Engineer: How does a nanobody grip a site made largely of exposed backbone and polar side chains, with only scattered hydrophobic footholds? That is the problem posed by this acylphosphatase from Synechococcus sp.

The target sequence is: MSRGKHKPTITTERWRFFVEGKVQGVGFRQGCCRRAMDLGLSGWVRNLPDGRVEVQAEGTPMALSELRLWCERGPADARVSQVRPSQLPITGADWFEIRS

The starting nanobody is: EVQLVESGGGVVQPGGSLRLSCAASGFTDTRGTMYWYRQAAGIERELIASIRGDGRGYYVDSVKGRFTISRDNSENTMYLQMNSLRAEDTGLYYCARRELDDSDLGTGSATVDEYWGQGTLVTVSS

The two are predicted to dock like this:
């Protein structure tokens, strides 16, 4: 029982995904944010001027893997050609949001 | 000592309402994000709602429109107002919170303490 206390420690990491393809104007940021929040991840997602979408997410490796899998498919109208991951330093973020 | 204590569970008929509370104490950062999870028999815990220190909430689809998460930072307490309850809402409801040591900021990987209450049981039956 973990009444009011500690519990198992978990590993957290921060990753950036650059998402390439037909990924803007298709609801990608909204879907990504919803998926990340459902997974308990923090971070953000934004459109880049060059047509890519940038996702930064922080949380457990398992949740991050699930978000990456989602990003490789995207929402129904997306055509994702590549997801390029790189690890980033931990920031301590505790919420996920859409950035413009 | 860090504690999370849930209360407010009970037996209610379909369509009924319950209000859950989670009292938190002992945390260094009192404005961290807090979470509600639920666990039905034979199923892993699932996130159902979360709330940021400034009061912004998030809800999974299965509870959106029926549940409202809120917090009172002066009392370090989080609430879950549950309306229009259904049989599938039956389960143990847990509040949760994480805490990261500031010394781990900027590292590639960190160990995070995850805190849970003992849960409060909600039973929705006719």
């Amino acid at each position: 029982m973990s009444r009011g206390k500690h519990k198992p420690t978990i590993t957290t990491e921060r990753w950036r995904f650059f998402v390439e393809g037909k990924v803007q104007g298709v609801g990608f940021r909204q879907g990504c944010c919803r998926r990340a929040m459902d997974l308990g991840l923090s971070g953000w997602v934004r459109n880049l001027p060059d047509g890519r979408v940038e996702v930064q997410a922080e949380g457990t490796p398992m949740a991050l893997s699930e978000l990456r899998l989602w990003c490789e498919r995207g929402p129904a109208d997306a055509r994702v050609s590549q997801v390029r991951p790189s690890q980033l330093p931990i920031t301590g973020a505790d919420w996920f949001e859409i950035r413009s | 000592e860090v504690q999370l204590v849930e209360s407010g569970g009970g037996v209610v008929q379909p369509g009924g309402s319950l209000r859950l509370s989670c009292a938190a104490s002992g945390f260094t950062d009192t404005r961290g994000t807090m979470y509600w999870y639920r666990q039905a028999a034979g199923i892993e815990r699932e996130l159902i709602a979360s709330i940021r220190g400034d009061g912004r909430g998030y809800y999974v689809d299965s509870v959106k429109g029926r549940f409202t998460i809120s917090r009172d930072n002066s009392e370090n307490t989080m609430y879950l107002q549950m309306n229009s309850l259904r049989a599938e809402d039956t389960g143990l409801y847990y509040c949760a919170r994480r805490e990261l040591d500031d010394s781990d900021l900027g590292t590639g990987s960190a160990t995070v303490d995850e805190y849970w209450g003992q849960g409060t049981l909600v039973t929705v039956s006719s």

Analyst: It has to satisfy hydrogen bonds while covering what nonpolar surface there is. The structures and binding effects here are computed predictions, and experiments might disagree. Each variant is compared with the template, the best design so far. Numbering is sequential along each chain, not an antibody scheme.

Engineer: In the binder's CDR3, T111 rests against target T9. What does T111S do?

Analyst: Predicted binding is essentially unchanged, so the template stays. Serine still meets T9, and binder W116 adds a backbone hydrogen bond with target K5. The threonine methyl seems dispensable.

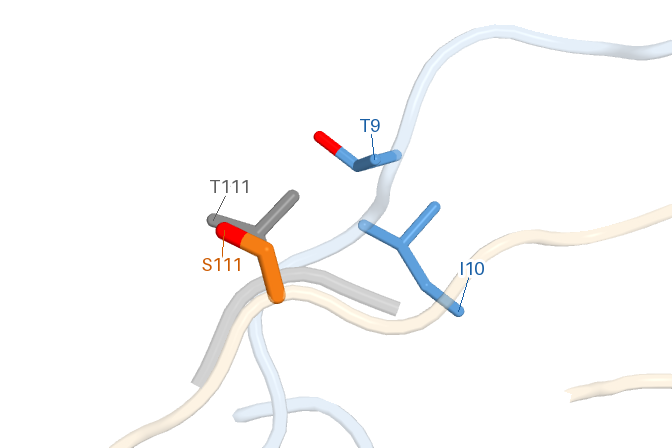
T111S beside target T9 and I10, with the old side chain gray, the new one orange and target residues blue. In every panel, a dashed line is a polar contact in that particular model; the text counts only contacts that most of the models share.

Engineer: What about L105F with E114D? L105 contacts target T91, while E114 lies against target I10 and pairs backbones with target K7.

Analyst: That brings a large predicted loss. No reliable binding pose emerges, so the new contacts are unknown, and neither edit can be blamed alone.

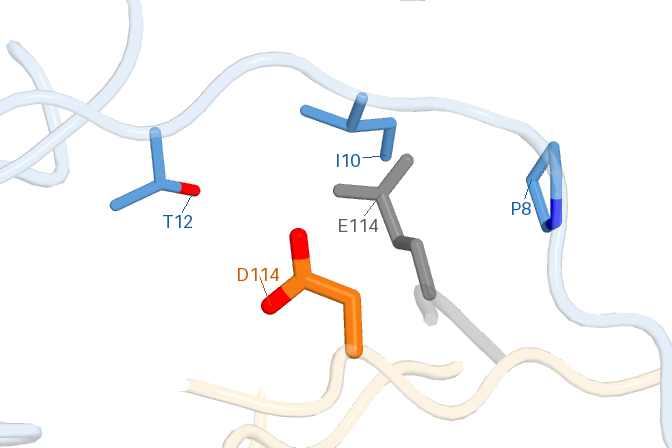
E114D near target P8, I10 and T12.

Engineer: And Y58L with A110Q? In CDR2, Y58 covers target M37 and W95 and hydrogen-bonds to target D38 and the R34 backbone. A110 pairs backbones with target T12.

Analyst: Predicted binding is much weaker, and the placement is uncertain. Leucine lacks tyrosine's ring and hydroxyl, a plausible cost, though glutamine may also contribute.

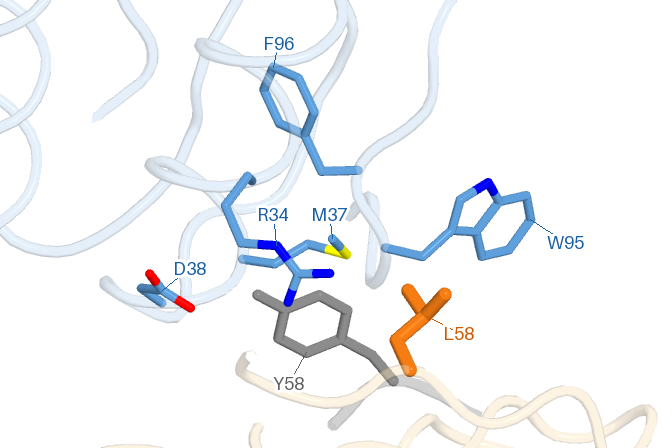
Y58L among target R34, M37, D38 and W95.

Engineer: Take A110S alone, at that same backbone link to target T12.

Analyst: Predicted affinity decreases, with no dependable pose. Serine can make the same backbone bond, so perhaps a larger, more polar side chain fits poorly here.

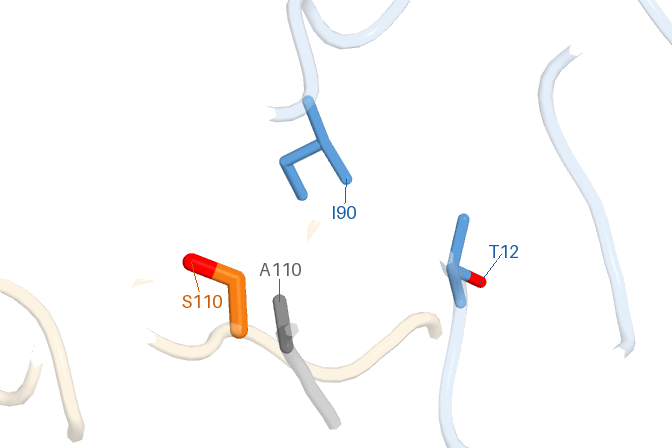
A110S beside target T12 and I90.

Engineer: Suppose Y58L comes with E114W, changing the residues that meet target W95 and I10, respectively.

Analyst: The pair is expected to reduce affinity, and its contacts are unresolved. Both variants carrying Y58L lose ground, which suggests tyrosine matters without isolating it.

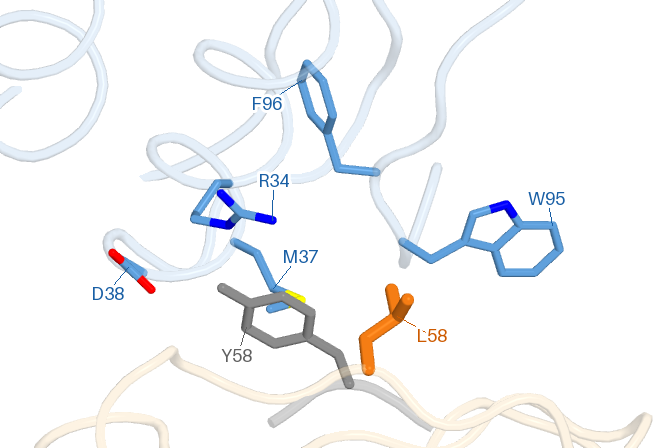
Y58L with target R34, M37, D38, W95 and F96.

Engineer: I51 in CDR2 only grazes target W95. How does I51L fare?

Analyst: Predicted binding is reduced, without a settled pose. So faint a contact doesn't explain it; isoleucine may instead support CDR2 from within the fold.

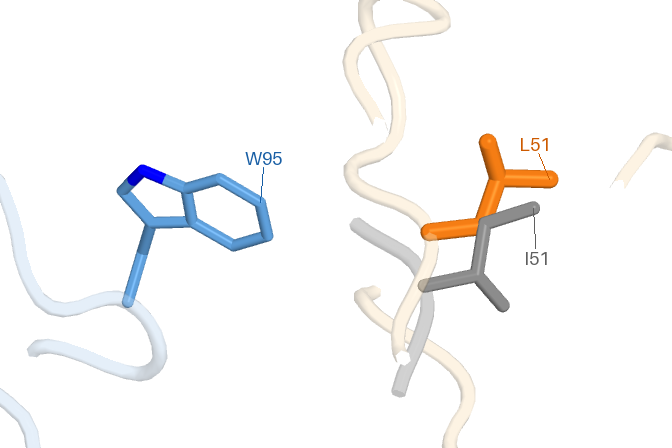
I51L near target W95.

Engineer: Consider T33W with L100M. T33 in CDR1 hydrogen-bonds with target D94 and leans on D94 and W95. L100 brushes target T12, I90 and G92.

Analyst: Predicted affinity decreases sharply, leaving no trustworthy pose. Tryptophan removes a hydroxyl and adds bulk, which could disrupt the bonding around D94, but methionine's share is unknown.

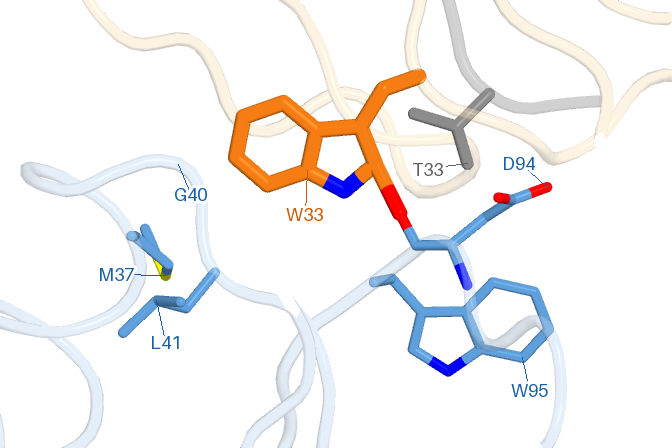
T33W among target M37, G40, L41, D94 and W95.

Engineer: What of R98G with D113L? These CDR3 residues lightly touch target I10 and T9, respectively.

Analyst: The predicted loss is large, and the binder has no clear placement. Those marginal contacts don't account for it. Removing both charges and introducing a flexible glycine might alter the loop's shape.

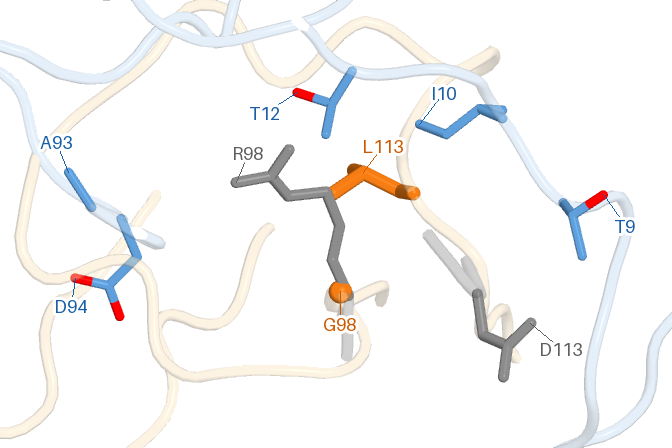
D113L and R98G laid onto the template's pose, near target T9, I10, T12 and D94.

Engineer: How about L105H alone, replacing the leucine against target T91?

Analyst: Predicted binding is far weaker, with no reliable geometry. A flat, polar ring probably suits the threonine's methyl less well than an aliphatic side chain does.

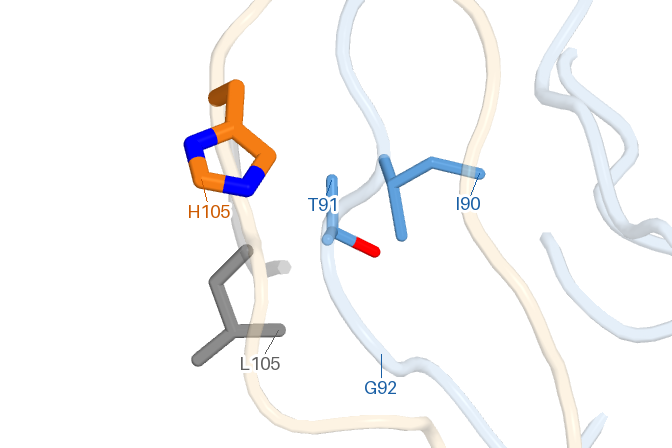
L105H laid onto the template's pose, beside target I90, T91 and G92.

Engineer: And L105H together with R56Y? R56, in CDR2, lies against target W95.

Analyst: Again there is a large predicted loss and no settled pose. L105H could explain that by itself, so we learn only that tyrosine doesn't rescue it.

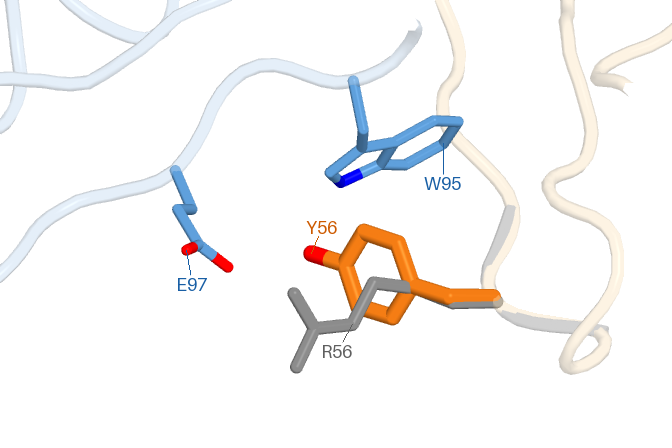
R56Y laid onto the template's pose, near target W95 and E97.

Engineer: Take S109T with E114V. S109 skims target T11, T12, E13 and I90; E114 meets target I10 and the K7 backbone.

Analyst: Predicted binding is improved, and this becomes the template. V114 keeps the I10 contact and pairs backbones with target P8, while T109 remains peripheral. Binder R98 now contacts I10 and hydrogen-bonds to the target's G40 backbone, and binder Y115 hydrogen-bonds to K7. Valine plausibly suits nonpolar I10 better than glutamate, though this variant cannot separate the edits.

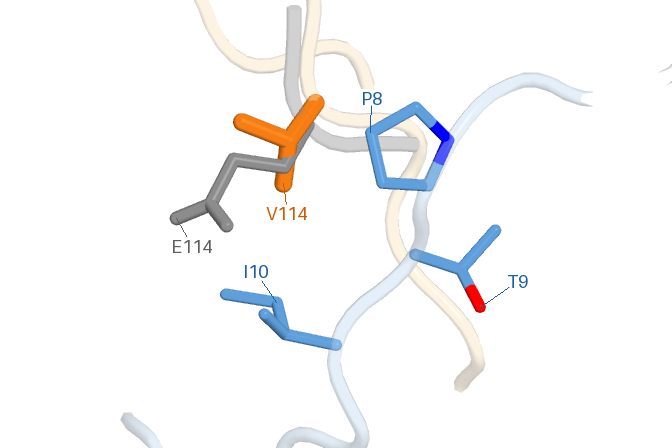
E114V beside target P8, T9 and I10.

Engineer: What does L105I do at the contact with target T91?

Analyst: Predicted affinity increases greatly, and the edit joins the template. Isoleucine still sits against T91, and binder Y115 loses its hydrogen bond to target K7, so the contacts don't explain the gain. Branching near the backbone may favor an extended shape, helping binder G106 and T107 pair with target I90.

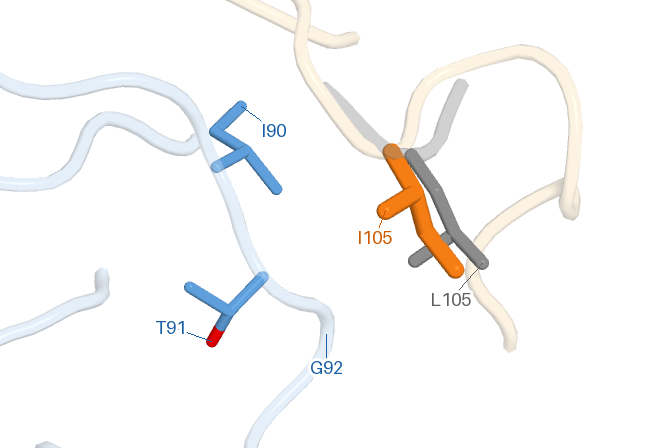
L105I beside target I90, T91 and G92.

Engineer: Consider R98L with Y115R. R98 bonds to the target's G40 backbone, and Y115 rests on target K7.

Analyst: They are expected to reduce affinity sharply, and no dependable pose results. Leucine cannot supply arginine's side-chain hydrogen bond, and R115 might repel K7. Either could be responsible.

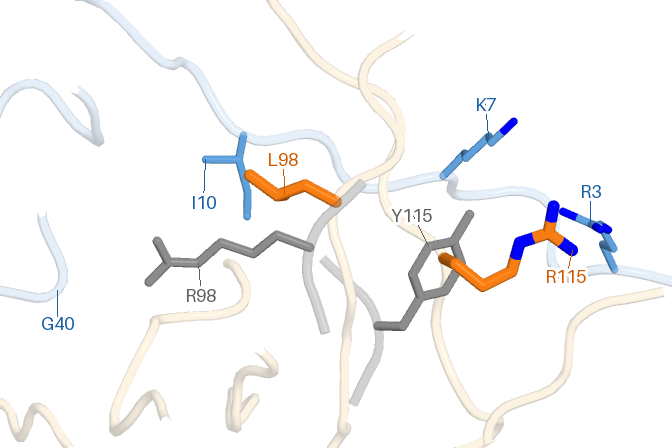
R98L and Y115R with target R3, K7, I10 and G40.

Engineer: And I105L with G108P? I105 touches target T91, and the G108 backbone hydrogen-bonds to target Q87.

Analyst: Predicted binding is greatly reduced. Both contacts persist, although binder S50 loses its contact with target W95. Undoing the isoleucine edit may be enough to explain the loss, leaving proline's effect uncertain.

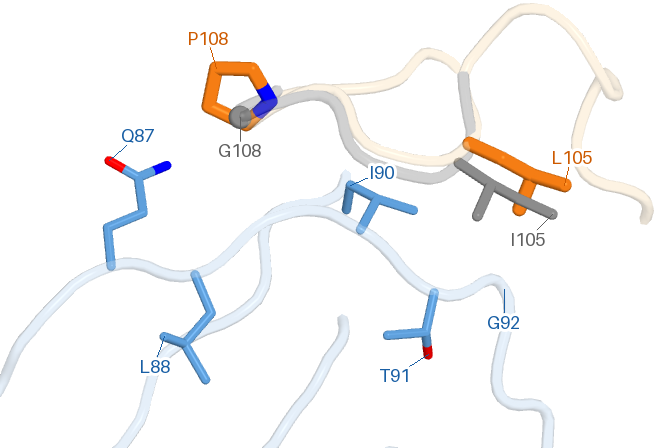
G108P and I105L near target Q87, I90 and T91.

Engineer: What about V114E alone? V114 lies against target I10 and pairs backbones with target P8.

Analyst: That gives a predicted loss. Glutamate still reaches I10, but the P8 bond disappears, as does the contact between binder S50 and target W95. With T109 held constant, this supports valine itself, perhaps because it favors strand-like pairing.

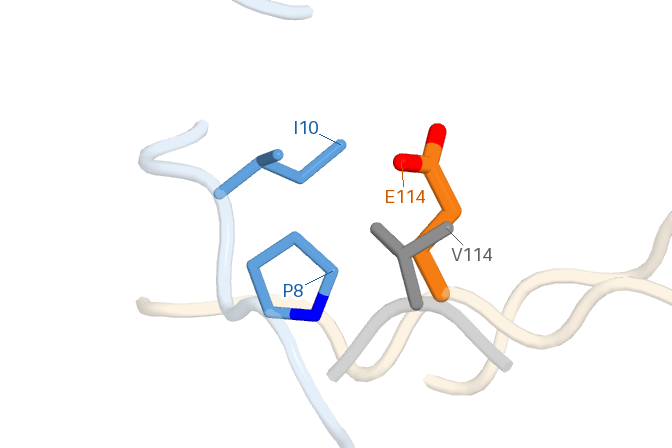
V114E beside target P8 and I10.

Engineer: Take G32K with D102P. G32 in CDR1 just brushes target D94, and D102 in CDR3 has no consistent target contact.

Analyst: Predicted binding is stronger, so both edits enter the template. K32 only grazes target G92 and D94, and P102 makes no steady contact. Binder L100 settles against target I90, while binder T109 and V112 lose packing with target E13 and T12, respectively. Lysine may complement D94's charge, or proline may stiffen the loop; neither is isolated.

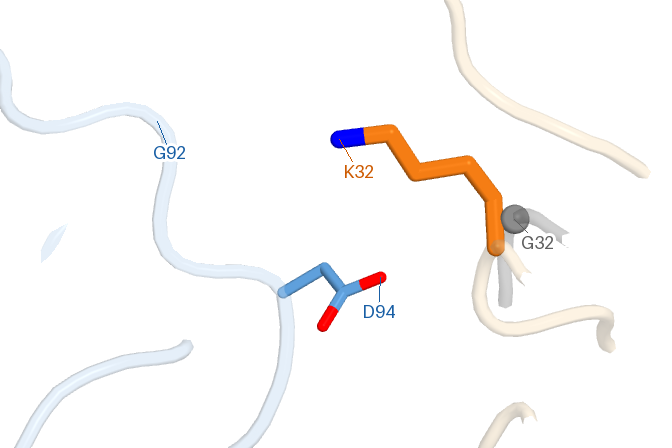
G32K near target G92 and D94.

Engineer: Which design comes out best overall?

Analyst: The one carrying G32K, D102P, L105I, S109T and E114V. Its interface is confidently modelled, with a large predicted gain over the start.

Its sequence is: EVQLVESGGGVVQPGGSLRLSCAASGFTDTRKTMYWYRQAAGIERELIASIRGDGRGYYVDSVKGRFTISRDNSENTMYLQMNSLRAEDTGLYYCARRELDPSDIGTGTATVDVYWGQGTLVTVSS

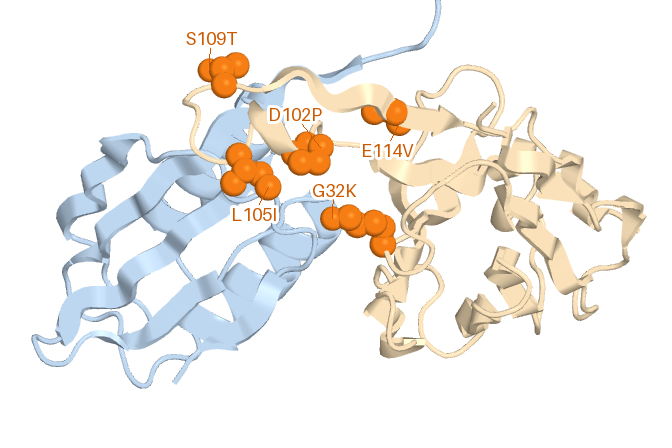
The whole final complex, with the target pale blue, the binder pale orange and side chains that differ from the start as orange spheres.

Engineer: So what does this target want from a binder?

Analyst: The predictions favor a CDR3 whose backbone pairs with target P8, I10, T12 and I90. They prefer beta-branched hydrophobic residues at binder positions 105 and 114, isoleucine and valine, and a small alanine at 110, while 111 tolerates serine. Binder T33, Y58 and R98 supply hydrogen bonds to target D94, D38 and G40 and look worth keeping, though they change only in paired edits. CDR2 covers target W95, and binder D61 forms a salt bridge with target R34. The predictions argue against histidine at 105, serine at 110, glutamate at 114 and leucine at 51, where even a conservative edit with little target contact carries a cost.